User: A tyrosine on a helix of the target, an EthD family reductase from Pseudomonadota, lies against the long CDR3 loop of a nanobody binder. What makes a design better at this site?

The target sequence: MADKTYWKILLLMKRKPGTTMAQFEDYYENHHVPLCRPYMQGIARYFRRYLTPQPHAESGTCEELPYDVISEMWFEDEATFQGTLGYITTTVMPDEVVQDELKFFHRPTMRIATVVERETDMSV

The starting nanobody: QVQLQESGGGLVAAGGSLRLSCAASGNTSGIVVMGWYRQAPGKERELVASINDEGRTNYADSVKGRFTISRDNAKNTVYLAMASLKPEDTAVYYCAAFAPRIVGGRPLPFNTIFYWGQGTQVTVSS

In silico complex, binder last:
């Protein structure tokens, strides 16, 4: 029938100064995500998209990006999406989550975004 | 169950003021966030302002400096003071309340029960 519609929240995050991307990914995947799992009921799909700088023809360099990861939370229904967005934009996450974030994120750089998607039909 | 009762909408001239109220009743003990959303014809519903149970607020950029949200936790009531109203503020305004589900003693931020009011029309004439 139609493609499944998701509502999406993006978290844009930078690693804590003095950590490598390998250390950052290891901690996020193997420590932080498992710690957060009991809190994450309601999310339909959850991605961590680690960014690798690539050269651009004009810039000519693989300079440091402003963020190291885009973490995506996808919701199957609007009500759950709106409830989550309302919570995370106004209320501090549970203390054990915040304390764990301080170990590997640069929290002042963290940003929350929602998306408007526009798709071009490439079949024509 | 939570019921939300809005009041205070109406017709007002540009530059004018309105004050919206919303009282929550029923099982209100789990409500953490209350707020106001609005939807103009042909547009998506958007956040206007929200306030949590500790008084921390969030405002849409389009209303900052003109609207003030406040909350009386003892009465489970949220207020939206709207000043310097513009025709672009014309919309149905919905009260909202957010209660995270609790499982095993933990709040689930990503599984938050969402309650809407029926909406109140605000019309700002030019």
């Amino acid at each position: 029938m139609a493609d499944k519609t998701y509502w999406k929240i993006l978290l844009l995050m930078k690693r804590k100064p003095g950590t490598t991307m390998a250390q950052f990914e290891d901690y996020y995947e193997n420590h932080h995500v498992p710690l957060c799992r009991p809190y994450m009921q309601g999310i339909a799909r959850y991605f961590r998209r680690y960014l690798t700088p690539q050269p651009h023809a004009e810039s000519g360099t693989c300079e440091e990006l402003p963020y190291d990861v885009i973490s995506e939370m996808w919701f199957e229904d609007e009500a759950t999406f709106q409830g989550t967005l309302g919570y995370i934009t106004t209320t501090v996450m549970p203390d054990e989550v915040v304390q764990d974030e301080l170990k590997f994120f640069h929290r002042p750089t963290m940003r929350i975004a929602t998306v408007v998607e526009r798709e071009t039909d490439m079949s024509v | 169950q939570v019921q939300l009762q809005e009041s205070g909408g109406g017709l007002v001239a540009a530059g004018g003021s309105l004050r919206l109220s919303c009282a929550a009743s029923g099982n209100t003990s789990g409500i953490v966030v209350m707020g106001w959303y609005r939807q103009a014809p042909g547009k998506e519903r958007e956040l206007v302002a929200s306030i949590n149970d500790e008084g921390r607020t969030n405002y849409a950029d389009s209303v900052k400096g003109r609207f003030t949200i406040s909350r009386d936790n003892a009465k489970n009531t949220v207020y939206l003071a709207m000043a310097s109203l513009k025709p672009e503020d014309t919309a149905v305004y919905y009260c909202a309340a957010f209660a995270p589900r609790i499982v095993g003693g933990r709040p689930l931020p990503f599984n938050t029960i969402f309650y809407w009011g029926q909406g109140t029309q605000v019309t700002v004439s030019s």

Expert: That tyrosine is the target's Tyr87. The binder's CDR3 also reaches the target's Pro38 to Ile43 stretch, while CDR1 and CDR2 meet target Thr90. Numbering is sequential along each chain, with no antibody scheme. Every structure and outcome here is computed, with no assay behind it.

User: The first round is F110N, in CDR3. Does it lose or gain affinity?

Expert: It loses predicted affinity. The binder's Phe110 sits among the target's Met40, Ile43, Met73, Thr84 and Met93, with its backbone hydrogen-bonded to Thr84. Asparagine yields no reliable pose, probably being too small and polar for this greasy pocket.

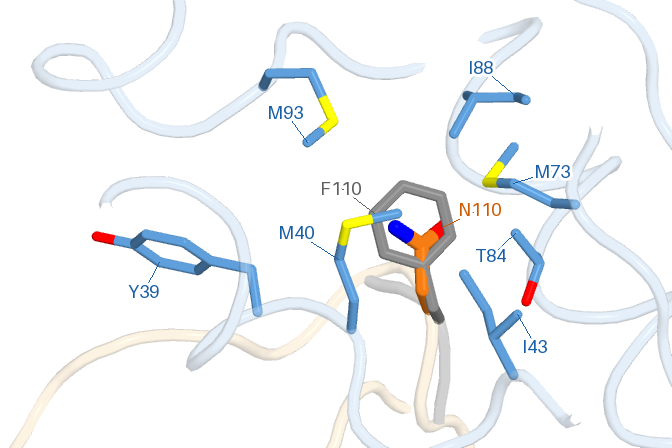
F110N near the target's Met40, Ile43 and Met93, with the old side chain gray, the new one orange and target residues blue. Each close-up shows one of several predicted models, with close polar atoms joined by dashes; only those that persist from model to model count as bonds in the text.

User: Do R106Y and F110L together make a better or a worse binder?

Expert: A worse one, as modelled, with no dependable placement. The pair replaces the binder's Arg106, which rests on target Pro38 and Tyr39, and shrinks the pocket residue. Leucine may underfill the pocket, but the two effects can't be separated.

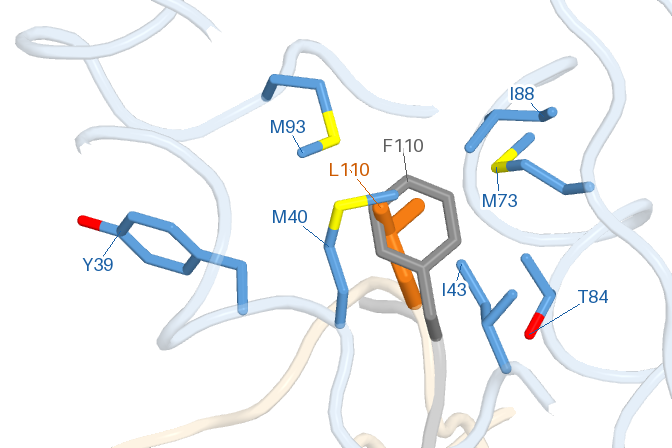
F110L amid the target's Met40, Ile43, Met73 and Met93.

User: What happens to binding with V33L, in CDR1?

Expert: It likely goes down. The binder's Val33 lies against target Thr90, and with leucine the complex becomes uncertain. The spot may be too tight for a longer side chain.

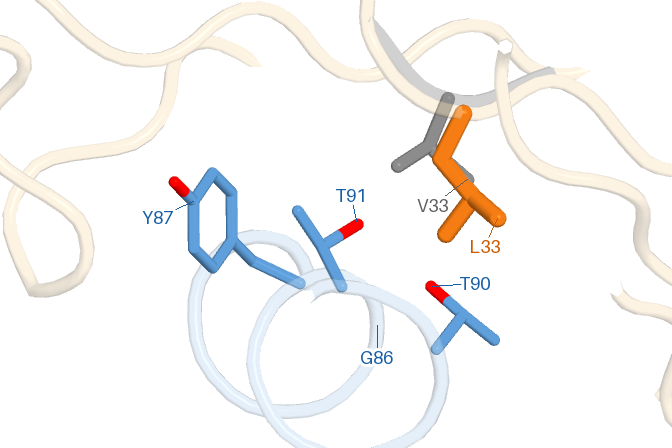
V33L beside the target's Tyr87 and Thr90.

User: Is binding impaired by L108I, in CDR3?

Expert: No, it's predicted to be preserved. Isoleucine touches the target's Tyr39 and Gln41 just as leucine does. The binder's Phe110 adds packing and a backbone hydrogen bond with Tyr39, to no clear benefit, so the starting design remains the running best.

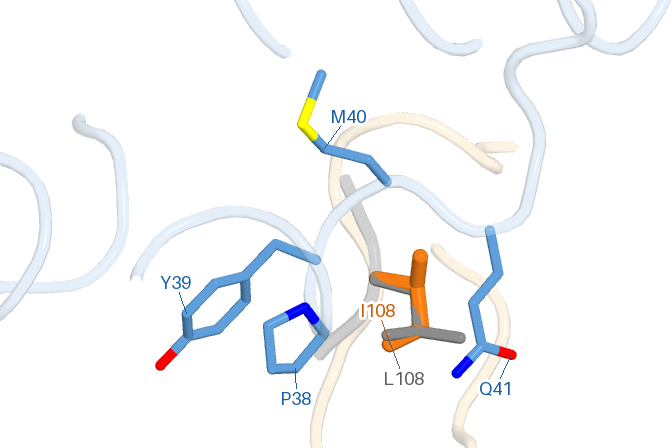
L108I alongside the target's Tyr39 and Gln41.

User: Does T112M, also in CDR3, lose or gain affinity?

Expert: Neither, by the prediction. The binder's Thr112 meets target Gly83, and the longer methionine reaches target Tyr87 as well. Other contacts come and go, including the loss of binder Phe110's hydrogen bond to target Thr84, so the changes may cancel. The swap isn't kept.

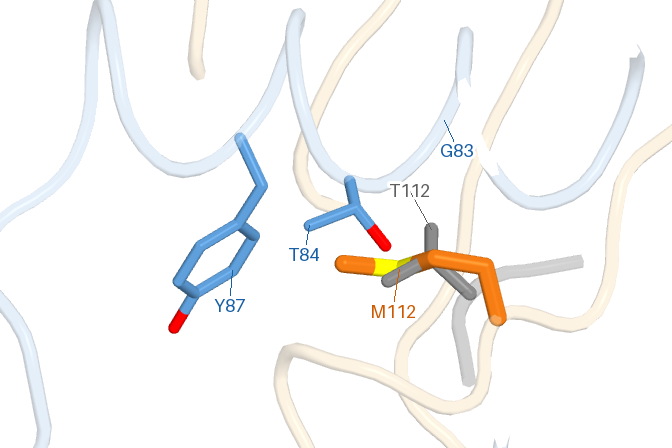
T112M near the target's Gly83 and Tyr87.

User: Do V103R and P107I, both in CDR3, make a better or a worse binder?

Expert: A far better one, as computed, and the new running best. The binder's Val103 only grazes target Gln41, whereas arginine lies against it, plausibly suiting that polar neighbor. Binder position 107 stays peripheral, brushing target Tyr39 and Pro94 as proline, Tyr39 and Tyr87 as isoleucine. The binder's Thr112 now reaches Tyr87 too. Neither swap can be credited alone, and both carry forward.

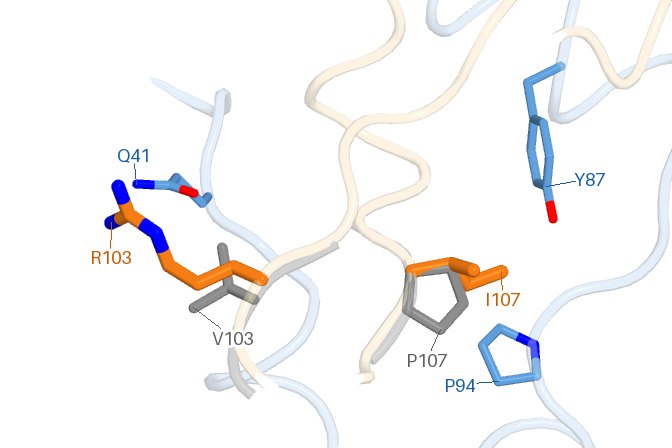
P107I and V103R with the target's Gln41, Tyr87 and Pro94.

User: What happens to binding with P109L?

Expert: It likely drops sharply. The binder's Pro109, in CDR3, nestles among the target's Tyr39, Tyr87, Met93 and Pro94, and leucine leaves no trustworthy pose. Proline's compact ring probably both fits between the tyrosines and holds the loop in shape.

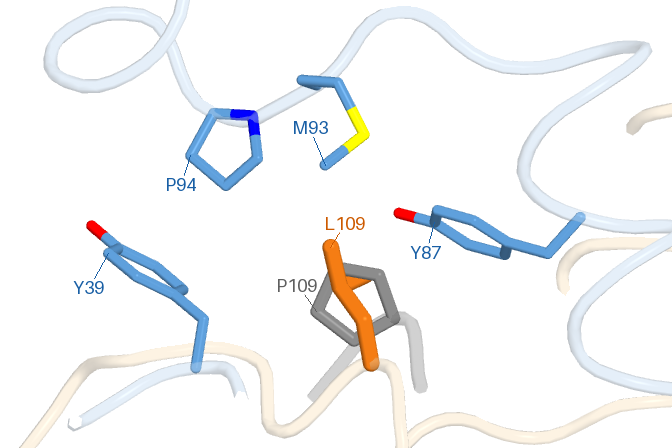
P109L among the target's Tyr39, Tyr87, Met93 and Pro94.

User: Is binding impaired by F110S?

Expert: Yes, severely, in the prediction. In the running best, the binder's Phe110 contacts the target's Ile43, Met73, Phe75, Thr84 and Met93. Serine gives no settled complex, presumably because it would leave that hydrophobic pocket nearly empty.

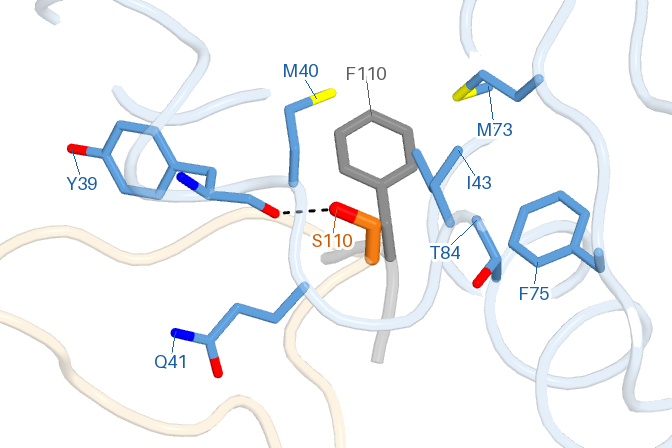
F110S near the target's Ile43, Met73, Phe75 and Thr84.

User: Does N111H, the next CDR3 position, lose or gain affinity?

Expert: It loses modelled affinity. The binder's Asn111 only skims target Gln41, Gly42 and Thr84 in this design, while histidine packs and hydrogen-bonds with Gln41. However, binder Val32 and Thr112 both leave target Tyr87, although binder Ile107 settles against it. The bulkier ring may shift the loop at a net cost.

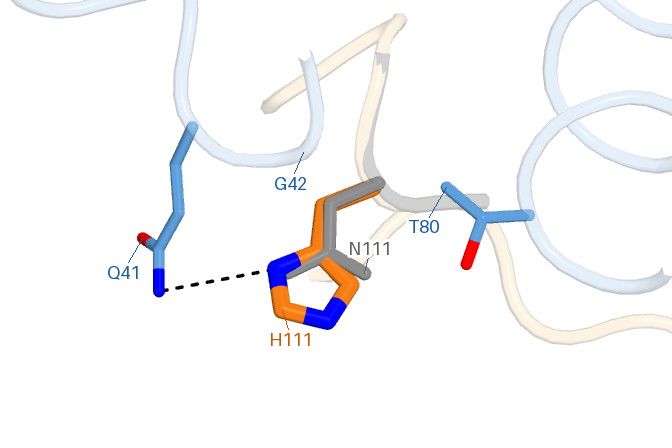
N111H beside the target's Gln41 and Gly42.

User: Does P109R make a better or a worse binder?

Expert: A much worse one is predicted, with no credible pose. Arginine would put a long, charged chain where the binder's proline fits against target Tyr39, Tyr87, Met93 and Pro94. Like leucine, it also gives up the ring's rigidity.

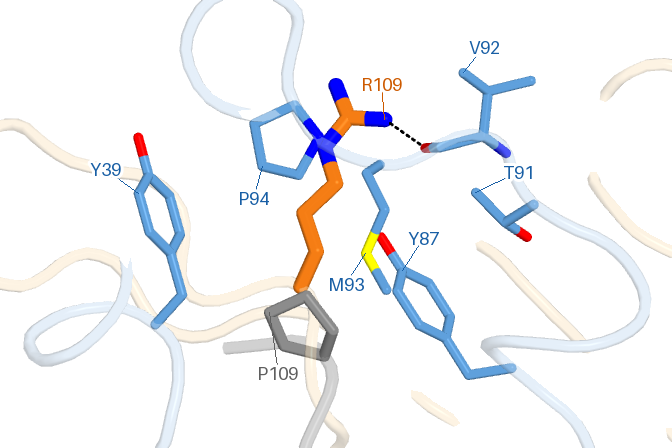
P109R among the target's Tyr39, Tyr87, Met93 and Pro94.

User: What happens to binding with L108I on the present running best?

Expert: It likely goes down. Either side chain still touches target Tyr39 and Gln41, but the binder's Phe110 trades target Phe75 for Ile88, and binder Phe114 leaves target Ala79. Branching near the backbone may nudge the loop, at a cost that depends on the surrounding sequence.

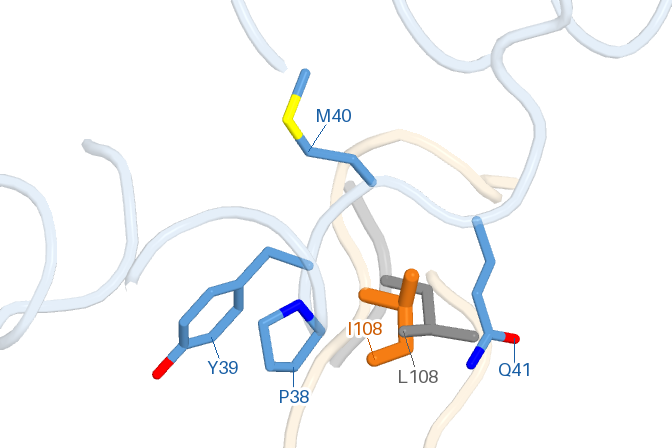
L108I next to the target's Tyr39 and Gln41.

User: Is binding impaired by N58D, in CDR2?

Expert: Yes, as modelled. The binder's Asn58 hydrogen-bonds to the backbone of target Thr89, while aspartate hardly reaches that residue. A carboxylate can't donate to a backbone carbonyl, and it may offer nothing in exchange.

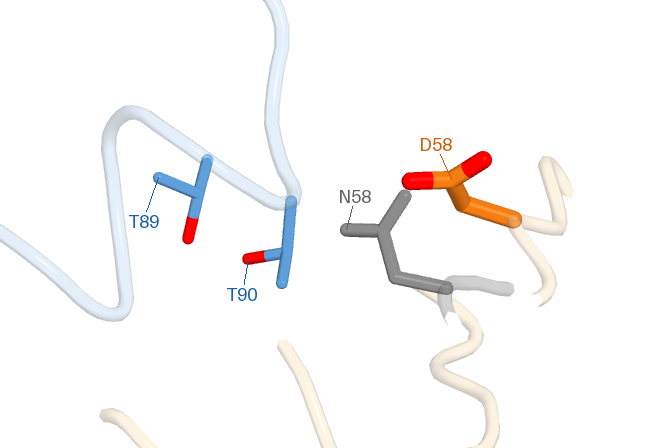
N58D near the target's Thr89 and Thr90.

User: Does N58L lose or gain affinity?

Expert: It gains predicted affinity and joins the running best. Leucine replaces the hydrogen bond with packing against target Thr89, and the binder's Ser50 now touches and hydrogen-bonds to target Thr90. So asparagine's bond seems dispensable when nonpolar contact takes its place.

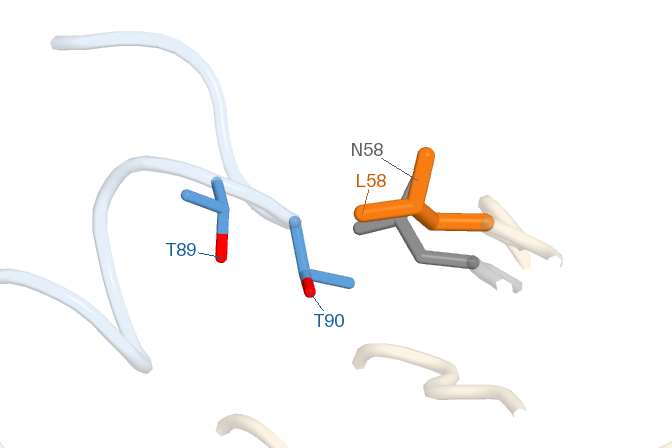
N58L near the target's Thr89 and Thr90.

User: Do R106V and F110V together make a better or a worse binder?

Expert: A far worse one, as computed, with no convincing pose. The binder's Arg106 lies on target Pro38 and Tyr39, its Phe110 fills the pocket, and valine is much shorter than either. The loss fits a need for bulk at 110, though either swap could contribute.

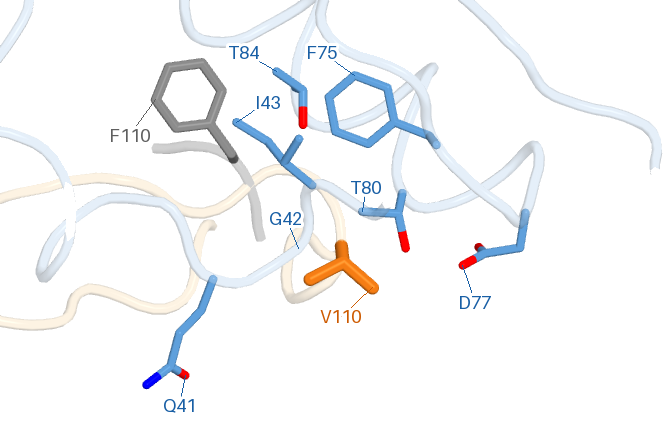
F110V, laid onto the earlier design's pose, near the target's Ile43, Phe75 and Thr84.

User: What happens to binding with F114V, late in CDR3?

Expert: It likely goes up, and the swap is kept. The binder's Phe114 spans the target's Ala79, Gln82 and Gly83, whereas valine touches only Gly83. Binder Ser50 also loses its packing against target Thr90. The contacts don't explain the gain, though a smaller group may sit more easily against this helix.

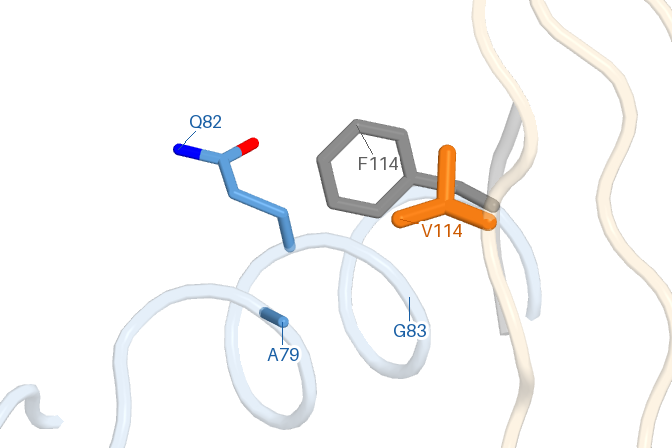
F114V facing the target's Ala79, Gln82 and Gly83.

User: Is binding impaired by I113L, just beside it?

Expert: No, it's expected to hold about level. Neither side chain keeps lasting contact with the target, which probably explains the tolerance. Contacts shuffle around target Thr90, and binder Arg103 loses a hydrogen bond to target Gln41. The running best stays unchanged.

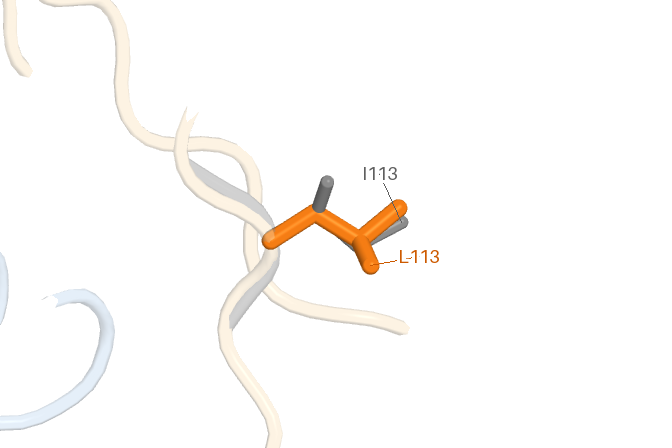
I113L, with no target residue close enough to draw.

User: Does P109L lose or gain affinity on this running best?

Expert: It loses a great deal of predicted affinity. This time there is a pose: leucine keeps proline's neighbors, target Tyr39, Tyr87, Met93 and Pro94, and adds a backbone hydrogen bond with Tyr39. But the binder's Ser50 and Asn52 lose their hydrogen bonds to the side chains of target Thr90 and Thr91, respectively. Proline may therefore help seat the whole nanobody.

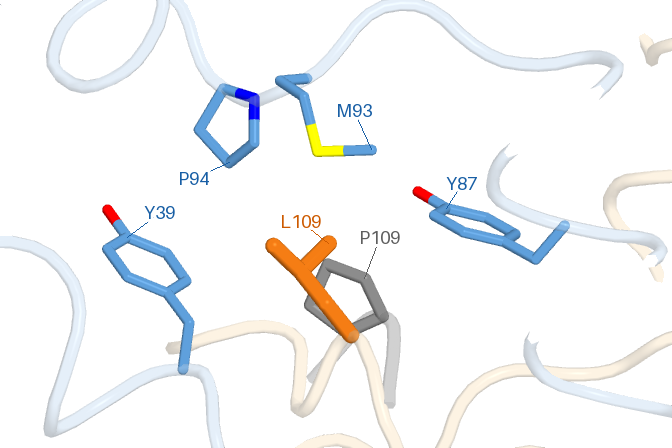
P109L against the target's Tyr39, Tyr87, Met93 and Pro94.

User: Which design comes out best overall?

Expert: The one carrying N58L, V103R, P107I and F114V. Its modelled interface is confident, and it is predicted to bind far better than the start.

Its sequence: QVQLQESGGGLVAAGGSLRLSCAASGNTSGIVVMGWYRQAPGKERELVASINDEGRTLYADSVKGRFTISRDNAKNTVYLAMASLKPEDTAVYYCAAFAPRIRGGRILPFNTIVYWGQGTQVTVSS

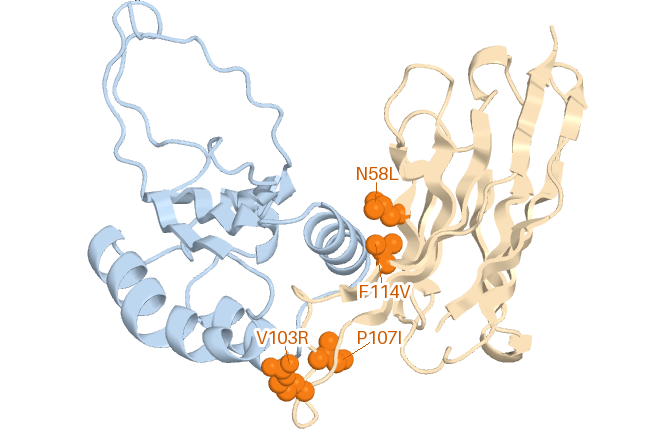
The final complex, with the target pale blue, the binder pale orange and side chains that differ from the start as orange spheres.

User: What does this target want from a binder?

Expert: The predictions favor a CDR3 anchored by Pro109 and Phe110: a rigid ring between the target's Tyr39 and Tyr87, then a large aromatic in the pocket lined by its Met40, Ile43, Met73, Phe75 and Met93.

Around that core, they favor compact valines at binder positions 33 and 114, nonpolar Leu58 against target Thr89, and Arg103 beside target Gln41, supported only as a pair with Ile107. The binder's Ser50 and Asn52 supply hydrogen bonds around target Thr90 and Thr91. Binder position 113 tolerates leucine, and 112 accepts methionine in the starting design.

On the binder, the predictions argue against replacing Pro109, shrinking Phe110, enlarging Val33 or Asn111, and placing aspartate at 58. Leucine is safer than isoleucine at 108. Extra local contacts appear to be worth little when they unseat the rest of the interface.